Interviewer: What surface does this nanobody cover on its target, a peptidase M15A C-terminal domain-containing protein from Chloroflexota?

Designer: Mostly loops, which display arginines alongside aromatic and other nonpolar side chains. All structures and binding changes here are computed predictions, with nothing measured in a lab.

Interviewer: Here is the target sequence: MQADAEPGATERAQPSGGDAGDSSDLVCRRPVEDYGRVTLNGETLNRRTLGMLETAMALYAGPADLKRVAQGSYTDAVEGSFGTHAGGGAVDLSIRNPAAPAERLYDEVPALLRALRQAGFAAWYRDWDEVFPGSVPHIHAIAVGDAELSPAARRQLDGPAGYFRGFNGLPLDPPVADAWGGPLVCPWMAEPVVDRGRR

And here is the starting nanobody: QVQLVESGGGLVQPGGSLRLSCVDSRSILSKYTSNWYRQAPGKERELVAALSDEGITKYADSVKGRFTISRDNAKNTVYLQMRDLKPEDTAVYYCNLLDGETFKALPWGQGTQVTVSS

The two are predicted to dock like this:
């Protein structure tokens, strides 16, 4: 004789809606428009991008470190980057395991890209030699809506091979399709940029 | 001061062999992609061979099957074994270490001259 009736009604403490730990509140969260510069892992980016990376980290439950920036913004230091990092919003992220840095976390790439896209980035995995001969695997990400994007970064979003057209952003002919589920369009991405047109 | 030092070049007859070396006393080779480039007079520098930080090798079509890139982490040395050398292999050879995290390269060395002539 078993009485397995669980008193579910008494165990259902009413969780308050809008708990800060609820991941649905983080998906497509509007970024705070703060363009102050910060340094992370020796690289420059703006606070808007940092806040979006922190949102992506909260959405991601794996071992990778989304704040391990391999190449930041406001830089031309890597010639093979097509100028995409010359303005704000663009970052390259390491997929190395923080607990074992010689290891790359290839199996985490789908979850990392999903979290980044949910946080408002265009994001792609770049494989060995894909960017230039000798280049290494990483994630390339662009903060959508960043008012300080370089022209090259804007082309990777909206150009003929752009993220919002379902492509991988690289200037190839024919364009290469996005392999990671296509663009995620957050509601705030359809709104006008605050400092539009610089009058 | 960090410097890459290439050595092992020289004058050799067609069909001969040479082994180039590239030493960097300050680097941990396992964190770098190791590359060999060459530049012939009047030509642009071209990639000849690459060895990734994960051990993946890649070669220019013109040298596949004749050249082998390798490294010895204990000696901080990258090698290019060249066999069946041809006159078109005549060039100054440079090694290059590219950081596998940041894509930034160490400064170029002076290179080593390889001359293939009868």
């Amino acid at each position: 004789m078993q009485a397995d009736a669980e008193p579910g009604a008494t165990e259902r403490a009413q969780p308050s809606g809008g708990d800060a730990g609820d991941s649905s509140d983080l998906v497509c969260r509007r970024p705070v428009e703060d363009y102050g510069r910060v340094t992370l892992n020796g690289e420059t980016l703006n606070r808007r991008t940092l806040g979006m990376l922190e949102t992506a980290m909260a959405l991601y439950a794996g071992p990778a470190d989304l704040k391990r920036v391999a190449q930041g913004s406001y830089t031309d230091a890597v010639e093979g980057s097509f100028g995409t990092h010359a303005g704000g919003g663009a970052v390259d992220l390491s997929i190395r395991n923080p607990a074992a840095p010689a290891e790359r976390l290839y199996d985490e790439v789908p979850a990392l890209l999903r979290a980044l896209r949910q946080a408002g980035f265009a994001a792609w995995y770049r494989d060995w030699d894909e960017v230039f001969p000798g280049s290494v695997p990483h994630i390339h990400a662009i903060a959508v809506g960043d008012a300080e994007l370089s022209p090259a970064a804007r082309r990777q979003l909206d150009g003929p091979a752009g993220y919002f057209r379902g492509f991988n952003g690289l200037p190839l002919d024919p364009p290469v399709a996005d392999a990671w589920g296509g663009p995620l369009v957050c509601p705030w991405m359809a709104e006008p940029v605050v400092d539009r047109g610089r009058r | 001061q960090v410097q890459l030092v290439e050595s092992g070049g020289g004058l050799v007859q067609p069909g001969g062999s040479l082994r180039l070396s590239c030493v960097d006393s300050r680097s941990i080779l396992s964190k770098y992609t190791s590359n060999w480039y060459r530049q012939a007079p009047g030509k642009e520098r071209e990639l000849v061979a690459a060895l990734s930080d994960e051990g993946i090798t890649k070669y220019a079509d013109s040298v596949k099957g004749r050249f082998t890139i390798s490294r010895d982490n204990a000696k901080n040395t990258v090698y290019l074994q060249m066999r069946d050398l041809k006159p078109e292999d005549t060039a100054v050879y440079y090694c290059n270490l590219l950081d596998g995290e940041t894509f930034k390269a160490l400064p170029w060395g002076q290179g080593t001259q390889v001359t293939v002539s009868s």

Numbering runs sequentially along each chain, with no antibody scheme. How does the binder sit initially?

Designer: Its CDR2 meets the target's Arg96, Arg104, Tyr106 and Trp128, while CDR3 reaches Arg68, Arg96, Phe132 and Val136, among others. This design is our first reference. Every swap is in the binder, and any mutant that scores above the reference replaces it.

Interviewer: What happens with threonine 33 to glycine, in CDR1?

Designer: Predicted binding is weaker. Thr33 only grazes the target's Trp128, Gly134 and Val136, yet with glycine the binder has no reliable placement. Even that light contact may matter, or glycine may loosen the loop.

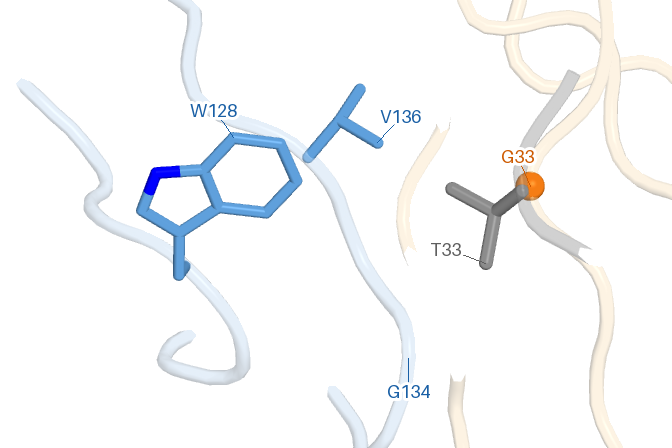
Threonine 33 to glycine beside target Trp128, Gly134 and Val136, with the old side chain gray, the new one orange and target residues blue. The close-ups each come from a single predicted structure, whose polar contacts are dashed; the description keeps to bonds found in a majority of the models.

Interviewer: And threonine 33 to tryptophan, with glutamate 101 to aspartate in CDR3?

Designer: The modelled interface improves, making this the reference. Trp33 lies against the target's Arg104, Trp128, Val136 and Pro137, plausibly filling space that threonine leaves open. Asp101 keeps the salt bridges to target Arg68 and Arg96 but loses glutamate's hydrogen bond to target Ser94. The swaps come together, so neither gets sole credit.

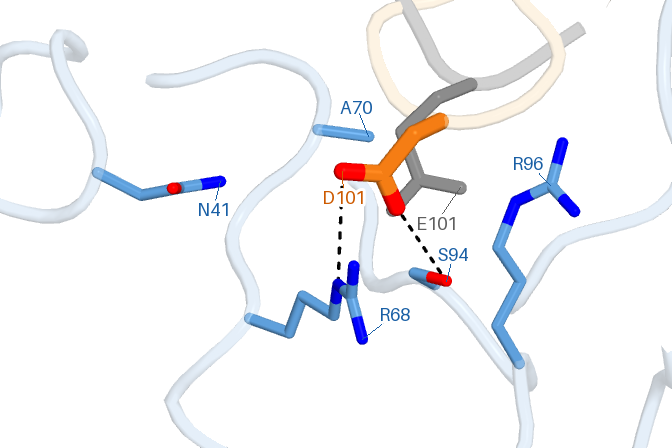
Glutamate 101 to aspartate, with target Arg68, Ser94 and Arg96.

Interviewer: What about glutamate 54 to valine in CDR2, plus leucine 98 to methionine in CDR3?

Designer: That mutant scores far below the reference, and its docking is uncertain. Valine cannot reproduce Glu54's salt bridge to target Arg104 or its hydrogen bond to target Tyr106. That is a likely cost, though replacing Leu98, which touches target Val136, may contribute.

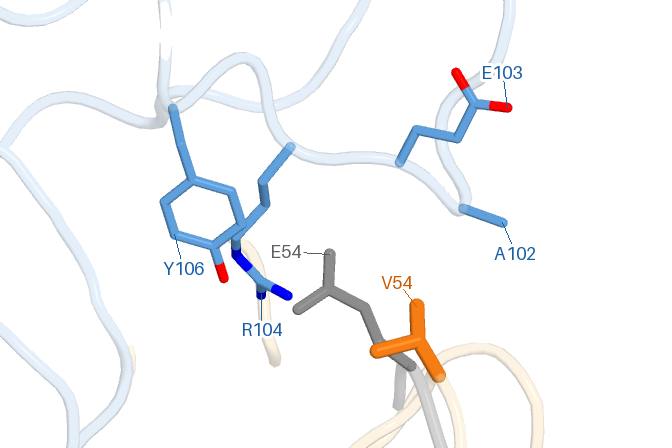
Glutamate 54 to valine, laid onto the reference pose near target Arg104 and Tyr106.

Interviewer: Serine 34 to threonine, in CDR1?

Designer: Predicted binding is stronger, and Thr34 is carried forward. Neither residue makes lasting contact with the target, so the contacts don't explain it. The branched side chain might steady the backbone next to the binder's Trp33.

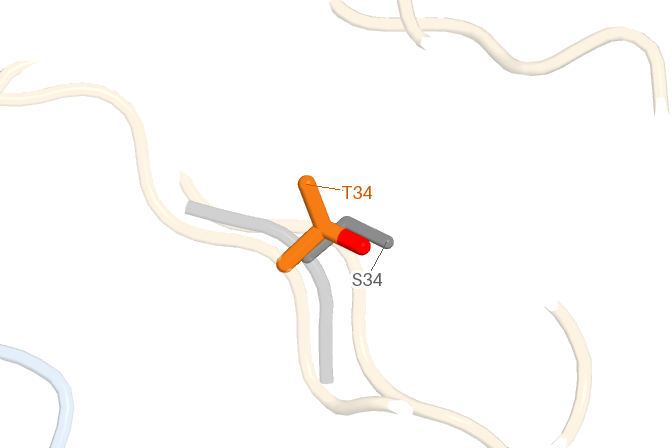
Serine 34 to threonine, with no target residue close enough to draw.

Interviewer: How does lysine 104 to serine, in CDR3, fare?

Designer: The modelled interface deteriorates sharply. The binder's Lys104 forms a salt bridge with the target's Glu43, and with serine no dependable arrangement emerges. Being short and neutral, serine presumably cannot replace that pairing.

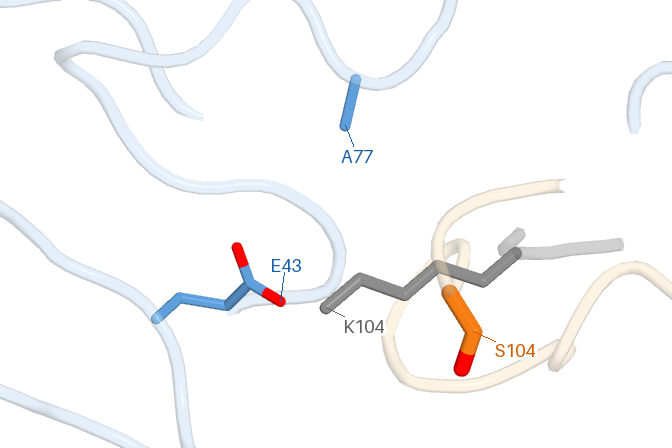
Lysine 104 to serine, with target Glu43 and Ala77.

Interviewer: Suppose CDR3 takes leucine 98 to isoleucine and phenylalanine 103 to asparagine.

Designer: This scores above the reference and replaces it. Position 98 shifts its contact from target Val136 to Phe132 and Gly134. Phe103 rests against the target's Ala70, Asp92, Val136 and His138, whereas Asn103 hydrogen-bonds to His138 and the Val136 backbone. The binder's Tyr37 also reaches target Pro133. The pair seems to fit this loop more closely, though their shares can't be separated.

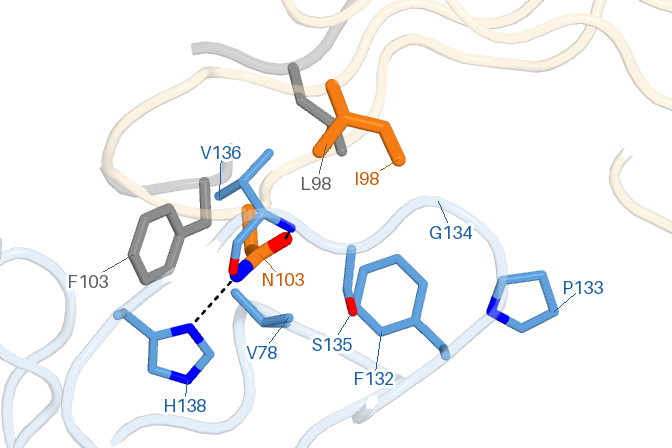
Leucine 98 to isoleucine and phenylalanine 103 to asparagine, with target Phe132, Gly134, Val136 and His138.

Interviewer: Then alanine 50 to leucine in CDR2, with asparagine 103 to phenylalanine?

Designer: Predicted binding is much weaker, and the complex is poorly defined. Ala50 touches target Trp128, and leucine adds bulk there, while phenylalanine cannot make Asn103's side-chain hydrogen bonds. Earlier references accommodate Phe103, so the trouble may lie in the combination.

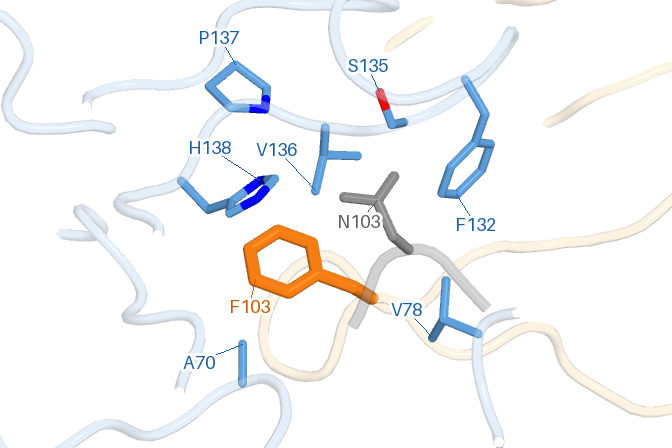
Asparagine 103 to phenylalanine, with target Phe132, Val136 and His138.

Interviewer: What does aspartate 53 to asparagine do in CDR2?

Designer: It scores far below the reference. Asp53 forms salt bridges with the target's Arg96 and Arg104, but Asn53 keeps only a hydrogen bond to Arg104. The binder's neighbouring Glu54 also loses some contact with that arginine. Since the two side chains have nearly the same shape, this points to the negative charge.

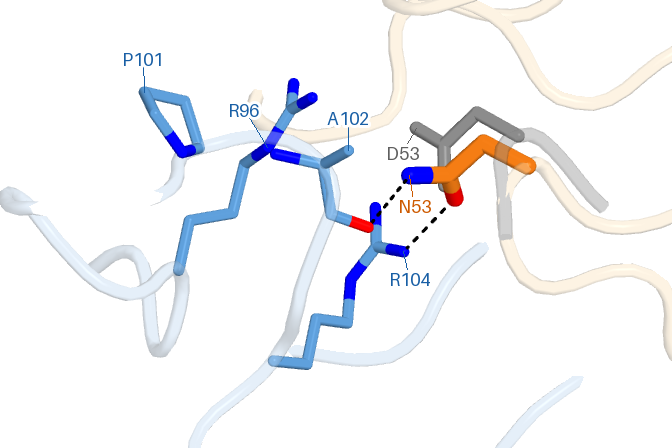
Aspartate 53 to asparagine, with target Arg96 and Arg104.

Interviewer: Take glutamate 54 to lysine, isoleucine 98 to proline and glycine 100 to serine together.

Designer: The modelled interface deteriorates badly, with no trustworthy pose. Lysine would put a positive charge beside target Arg104. Proline could distort CDR3 where Ile98 meets target Phe132 and Gly134, and serine could disturb Gly100's backbone hydrogen bond to Arg104. Any of these might be responsible.

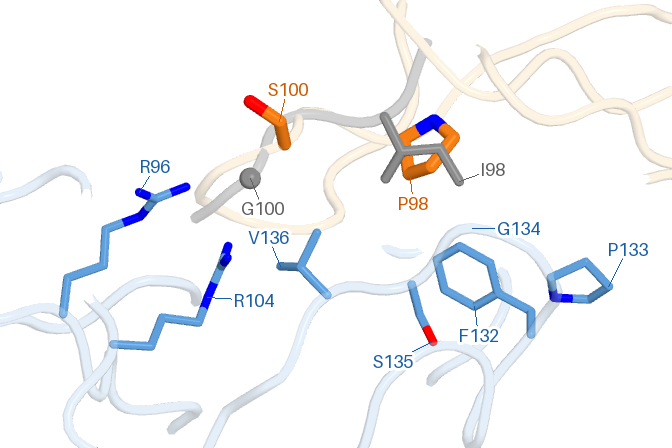
Isoleucine 98 to proline and glycine 100 to serine, with target Arg104, Phe132 and Gly134.

Interviewer: And glutamate 54 to glutamine with threonine 57 to aspartate, both in CDR2?

Designer: Predicted binding is weaker. Gln54 merely brushes target Arg104, giving up the salt bridge and the hydrogen bond to target Tyr106. Asp57 loses threonine's faint contact with target Trp128. The new acid finds no steady partner, so it apparently cannot stand in for the one removed.

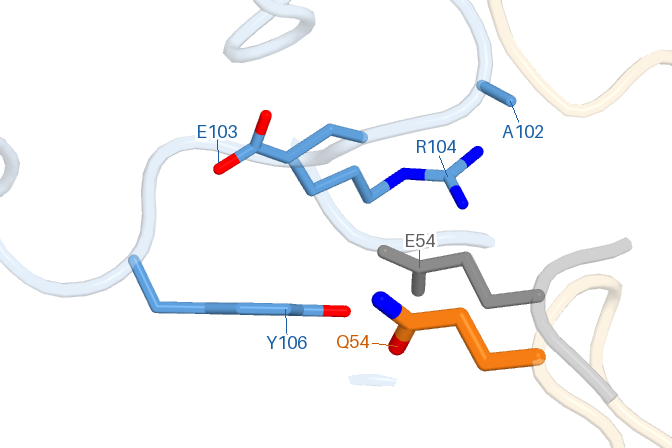
Glutamate 54 to glutamine, with target Arg104 and Tyr106.

Interviewer: Serine 52 to histidine, also in CDR2?

Designer: The mutant scores well below the reference. Histidine still touches target Trp128, but the binder's Ala50 loses that contact, and its Glu54 loses some of its hold on target Arg104. A new backbone hydrogen bond from Gly100 to target Arg96 doesn't compensate. The larger ring probably nudges CDR2 out of place.

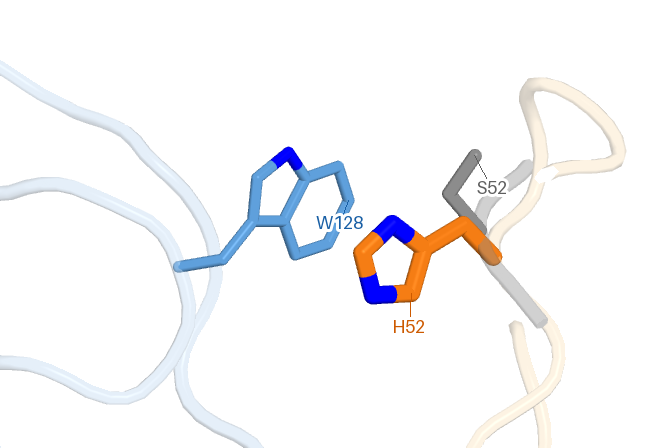
Serine 52 to histidine beside target Trp128.

Interviewer: What about a swap in each CDR: isoleucine 28 to threonine, alanine 50 to leucine and glycine 100 to valine?

Designer: The modelled interface improves, and all three enter the reference. Position 28 has no steady target contact either way. Leu50 keeps the contact with target Trp128, so leucine can fit here. Val100 trades a backbone hydrogen bond to target Arg104 for contact with Arg96. The binder's Trp33 gains a hydrogen bond to the target's Gly134 backbone, while its Asp53 loses the bridge to Arg96. That suggests a small resettling, which I can't assign to one swap.

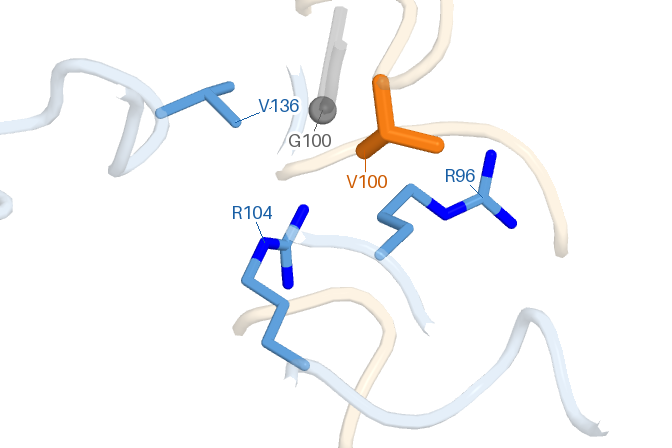
Glycine 100 to valine, with target Arg96, Arg104 and Val136.

Interviewer: How about glutamate 54 to tryptophan and aspartate 101 to tyrosine?

Designer: Predicted binding is far weaker, and the binder's position becomes uncertain. Glu54 pairs with target Arg104, and Asp101 with target Arg96. Aromatic rings can stack on arginine, but here they seem a poor exchange for two salt bridges.

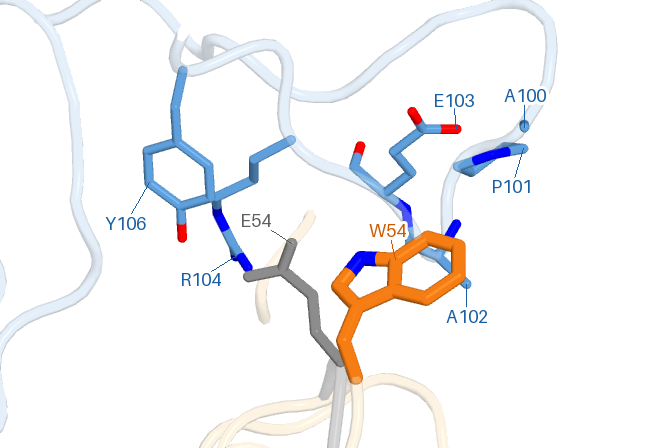
Glutamate 54 to tryptophan, laid onto the reference pose near target Glu103, Arg104 and Tyr106.

Interviewer: Tryptophan 33 to threonine, with glutamate 54 to phenylalanine?

Designer: It falls far below the reference, without a convincing complex. Threonine is too small to span the target's Arg104, Trp128 and Gly134 through Pro137 as Trp33 does. Phenylalanine lacks Glu54's charge and polar atoms, so Arg104 probably loses support from both positions.

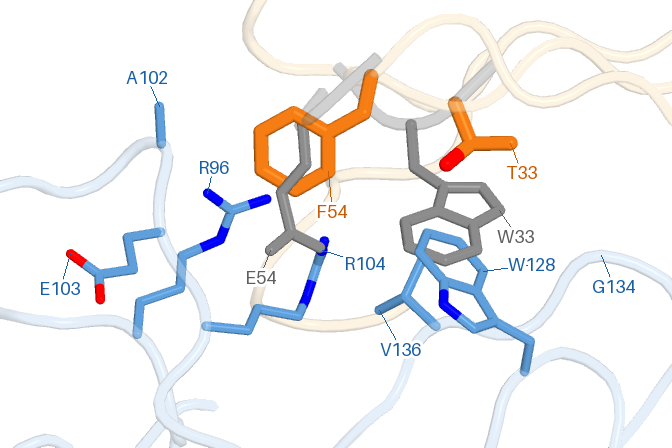
Tryptophan 33 to threonine and glutamate 54 to phenylalanine, with target Arg104, Trp128 and Val136.

Interviewer: And glutamate 54 to methionine, alongside lysine 58 to arginine in CDR2?

Designer: The modelled interface deteriorates greatly, leaving the pose in doubt. Methionine has roughly glutamate's reach but no charge to offer target Arg104. Arginine retains Lys58's charge, although its broader tip might sit differently against target Trp128. I suspect position 54 more, without being able to isolate it.

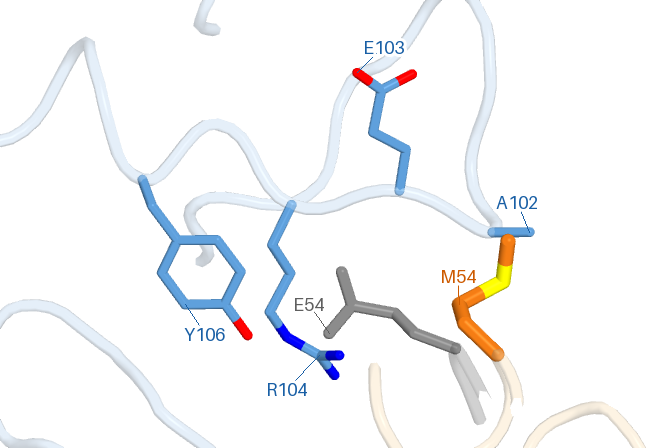
Glutamate 54 to methionine, laid onto the reference pose near target Arg104 and Tyr106.

Interviewer: Consider glutamate 54 to aspartate, valine 100 to glycine and asparagine 103 to phenylalanine.

Designer: Predicted binding is much weaker, with no settled docking. Aspartate keeps the charge but may be too short to reach both Arg104 and Tyr106 on the target. Glycine removes Val100's side chain from target Arg96, and phenylalanine adds bulk where Asn103 touches target Val136. With three swaps, the case against aspartate stays tentative.

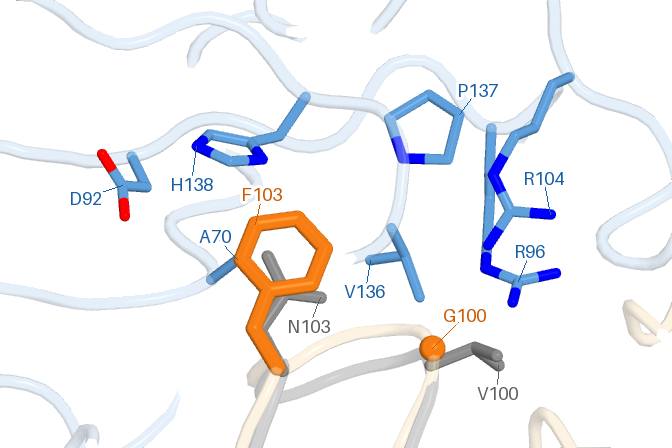
Valine 100 to glycine and asparagine 103 to phenylalanine, with target Arg96, Val136 and His138.

Interviewer: What follows from tryptophan 33 to valine and valine 100 to tyrosine?

Designer: This mutant scores far below the reference. Val33 reaches only target Trp128 and Val136, and both it and the binder's Asn35 lack the reference's hydrogen bonds to target Gly134. Tyr100 touches target Arg96 and adds backbone hydrogen bonds to it and Arg104, but these apparently don't offset the losses.

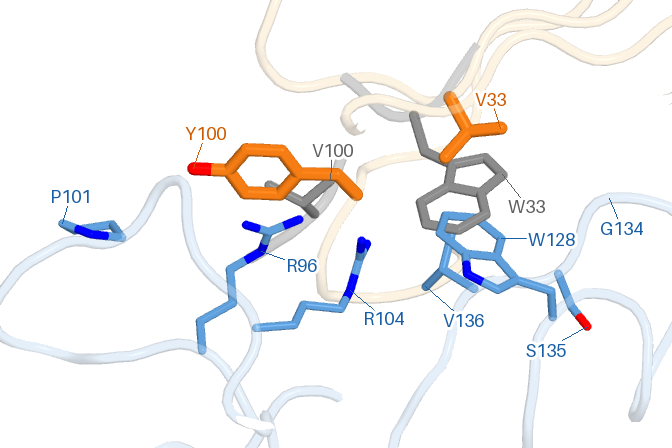
Tryptophan 33 to valine and valine 100 to tyrosine, with target Arg96, Arg104, Trp128 and Val136.

Interviewer: Glutamate 54 to glycine, together with valine 100 to glycine?

Designer: The modelled interface deteriorates severely. Gly54 makes no lasting target contact, and the binder shifts even though Gly100 forms backbone hydrogen bonds to target Arg96 and Arg104. The binder's Trp33 leaves target Gly134, and its Lys58 lands near the like-charged target Arg12. Earlier references tolerate Gly100, which makes losing Glu54 the likelier cause.

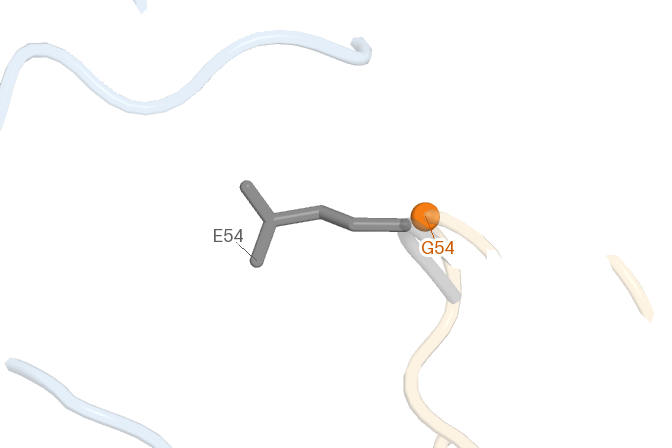
Glutamate 54 to glycine, with the old binder laid onto the new pose and no target residue close enough to draw.

Interviewer: Which design comes out best overall?

Designer: The reference carrying Thr28, Trp33, Thr34, Leu50, Ile98, Val100, Asp101 and Asn103. Its predicted binding is much stronger than the starting design's, and its interface is confidently modelled.

Its sequence is: QVQLVESGGGLVQPGGSLRLSCVDSRSTLSKYWTNWYRQAPGKERELVALLSDEGITKYADSVKGRFTISRDNAKNTVYLQMRDLKPEDTAVYYCNLIDVDTNKALPWGQGTQVTVSS

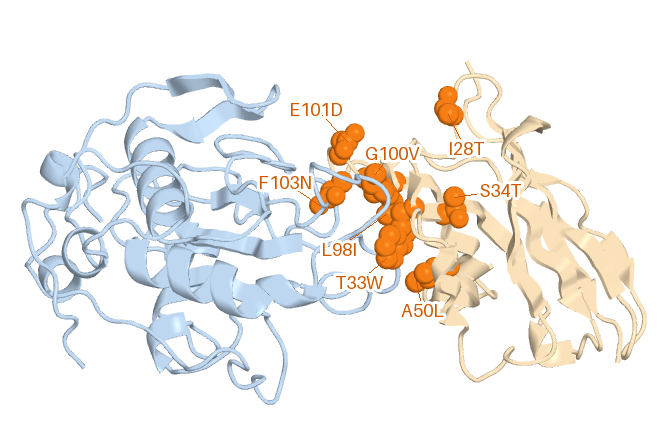
The whole final complex, with the target pale blue, the binder pale orange and side chains that differ from the start as orange spheres.

Interviewer: So what does this target want from a binder?

Designer: The predictions favor acids facing its arginines: Asp53 and Glu54 at target Arg104, and Asp101 at target Arg96. Glu54 also hydrogen-bonds to target Tyr106, and every mutant replacing it scores lower, although each carries other swaps too.

They also favor a large aromatic residue at binder position 33, spanning the target's Arg104, Trp128 and the loop from Gly134 to Pro137. Around it, the binder's Leu47, Leu50 and Ile98 supply nonpolar contact with Trp128 and that loop region, while its Asn35 and Tyr37 hydrogen-bond to the loop's backbone. The best design also has compact valine at 100 and polar asparagine at 103, both gained in combinations.

Avoid neutralizing the binder's Asp53 or Glu54, shrinking its Trp33 or putting a bulky ring at 52. The predictions also favor keeping its Lys104, even though the bridge to target Glu43 is not among the final contacts.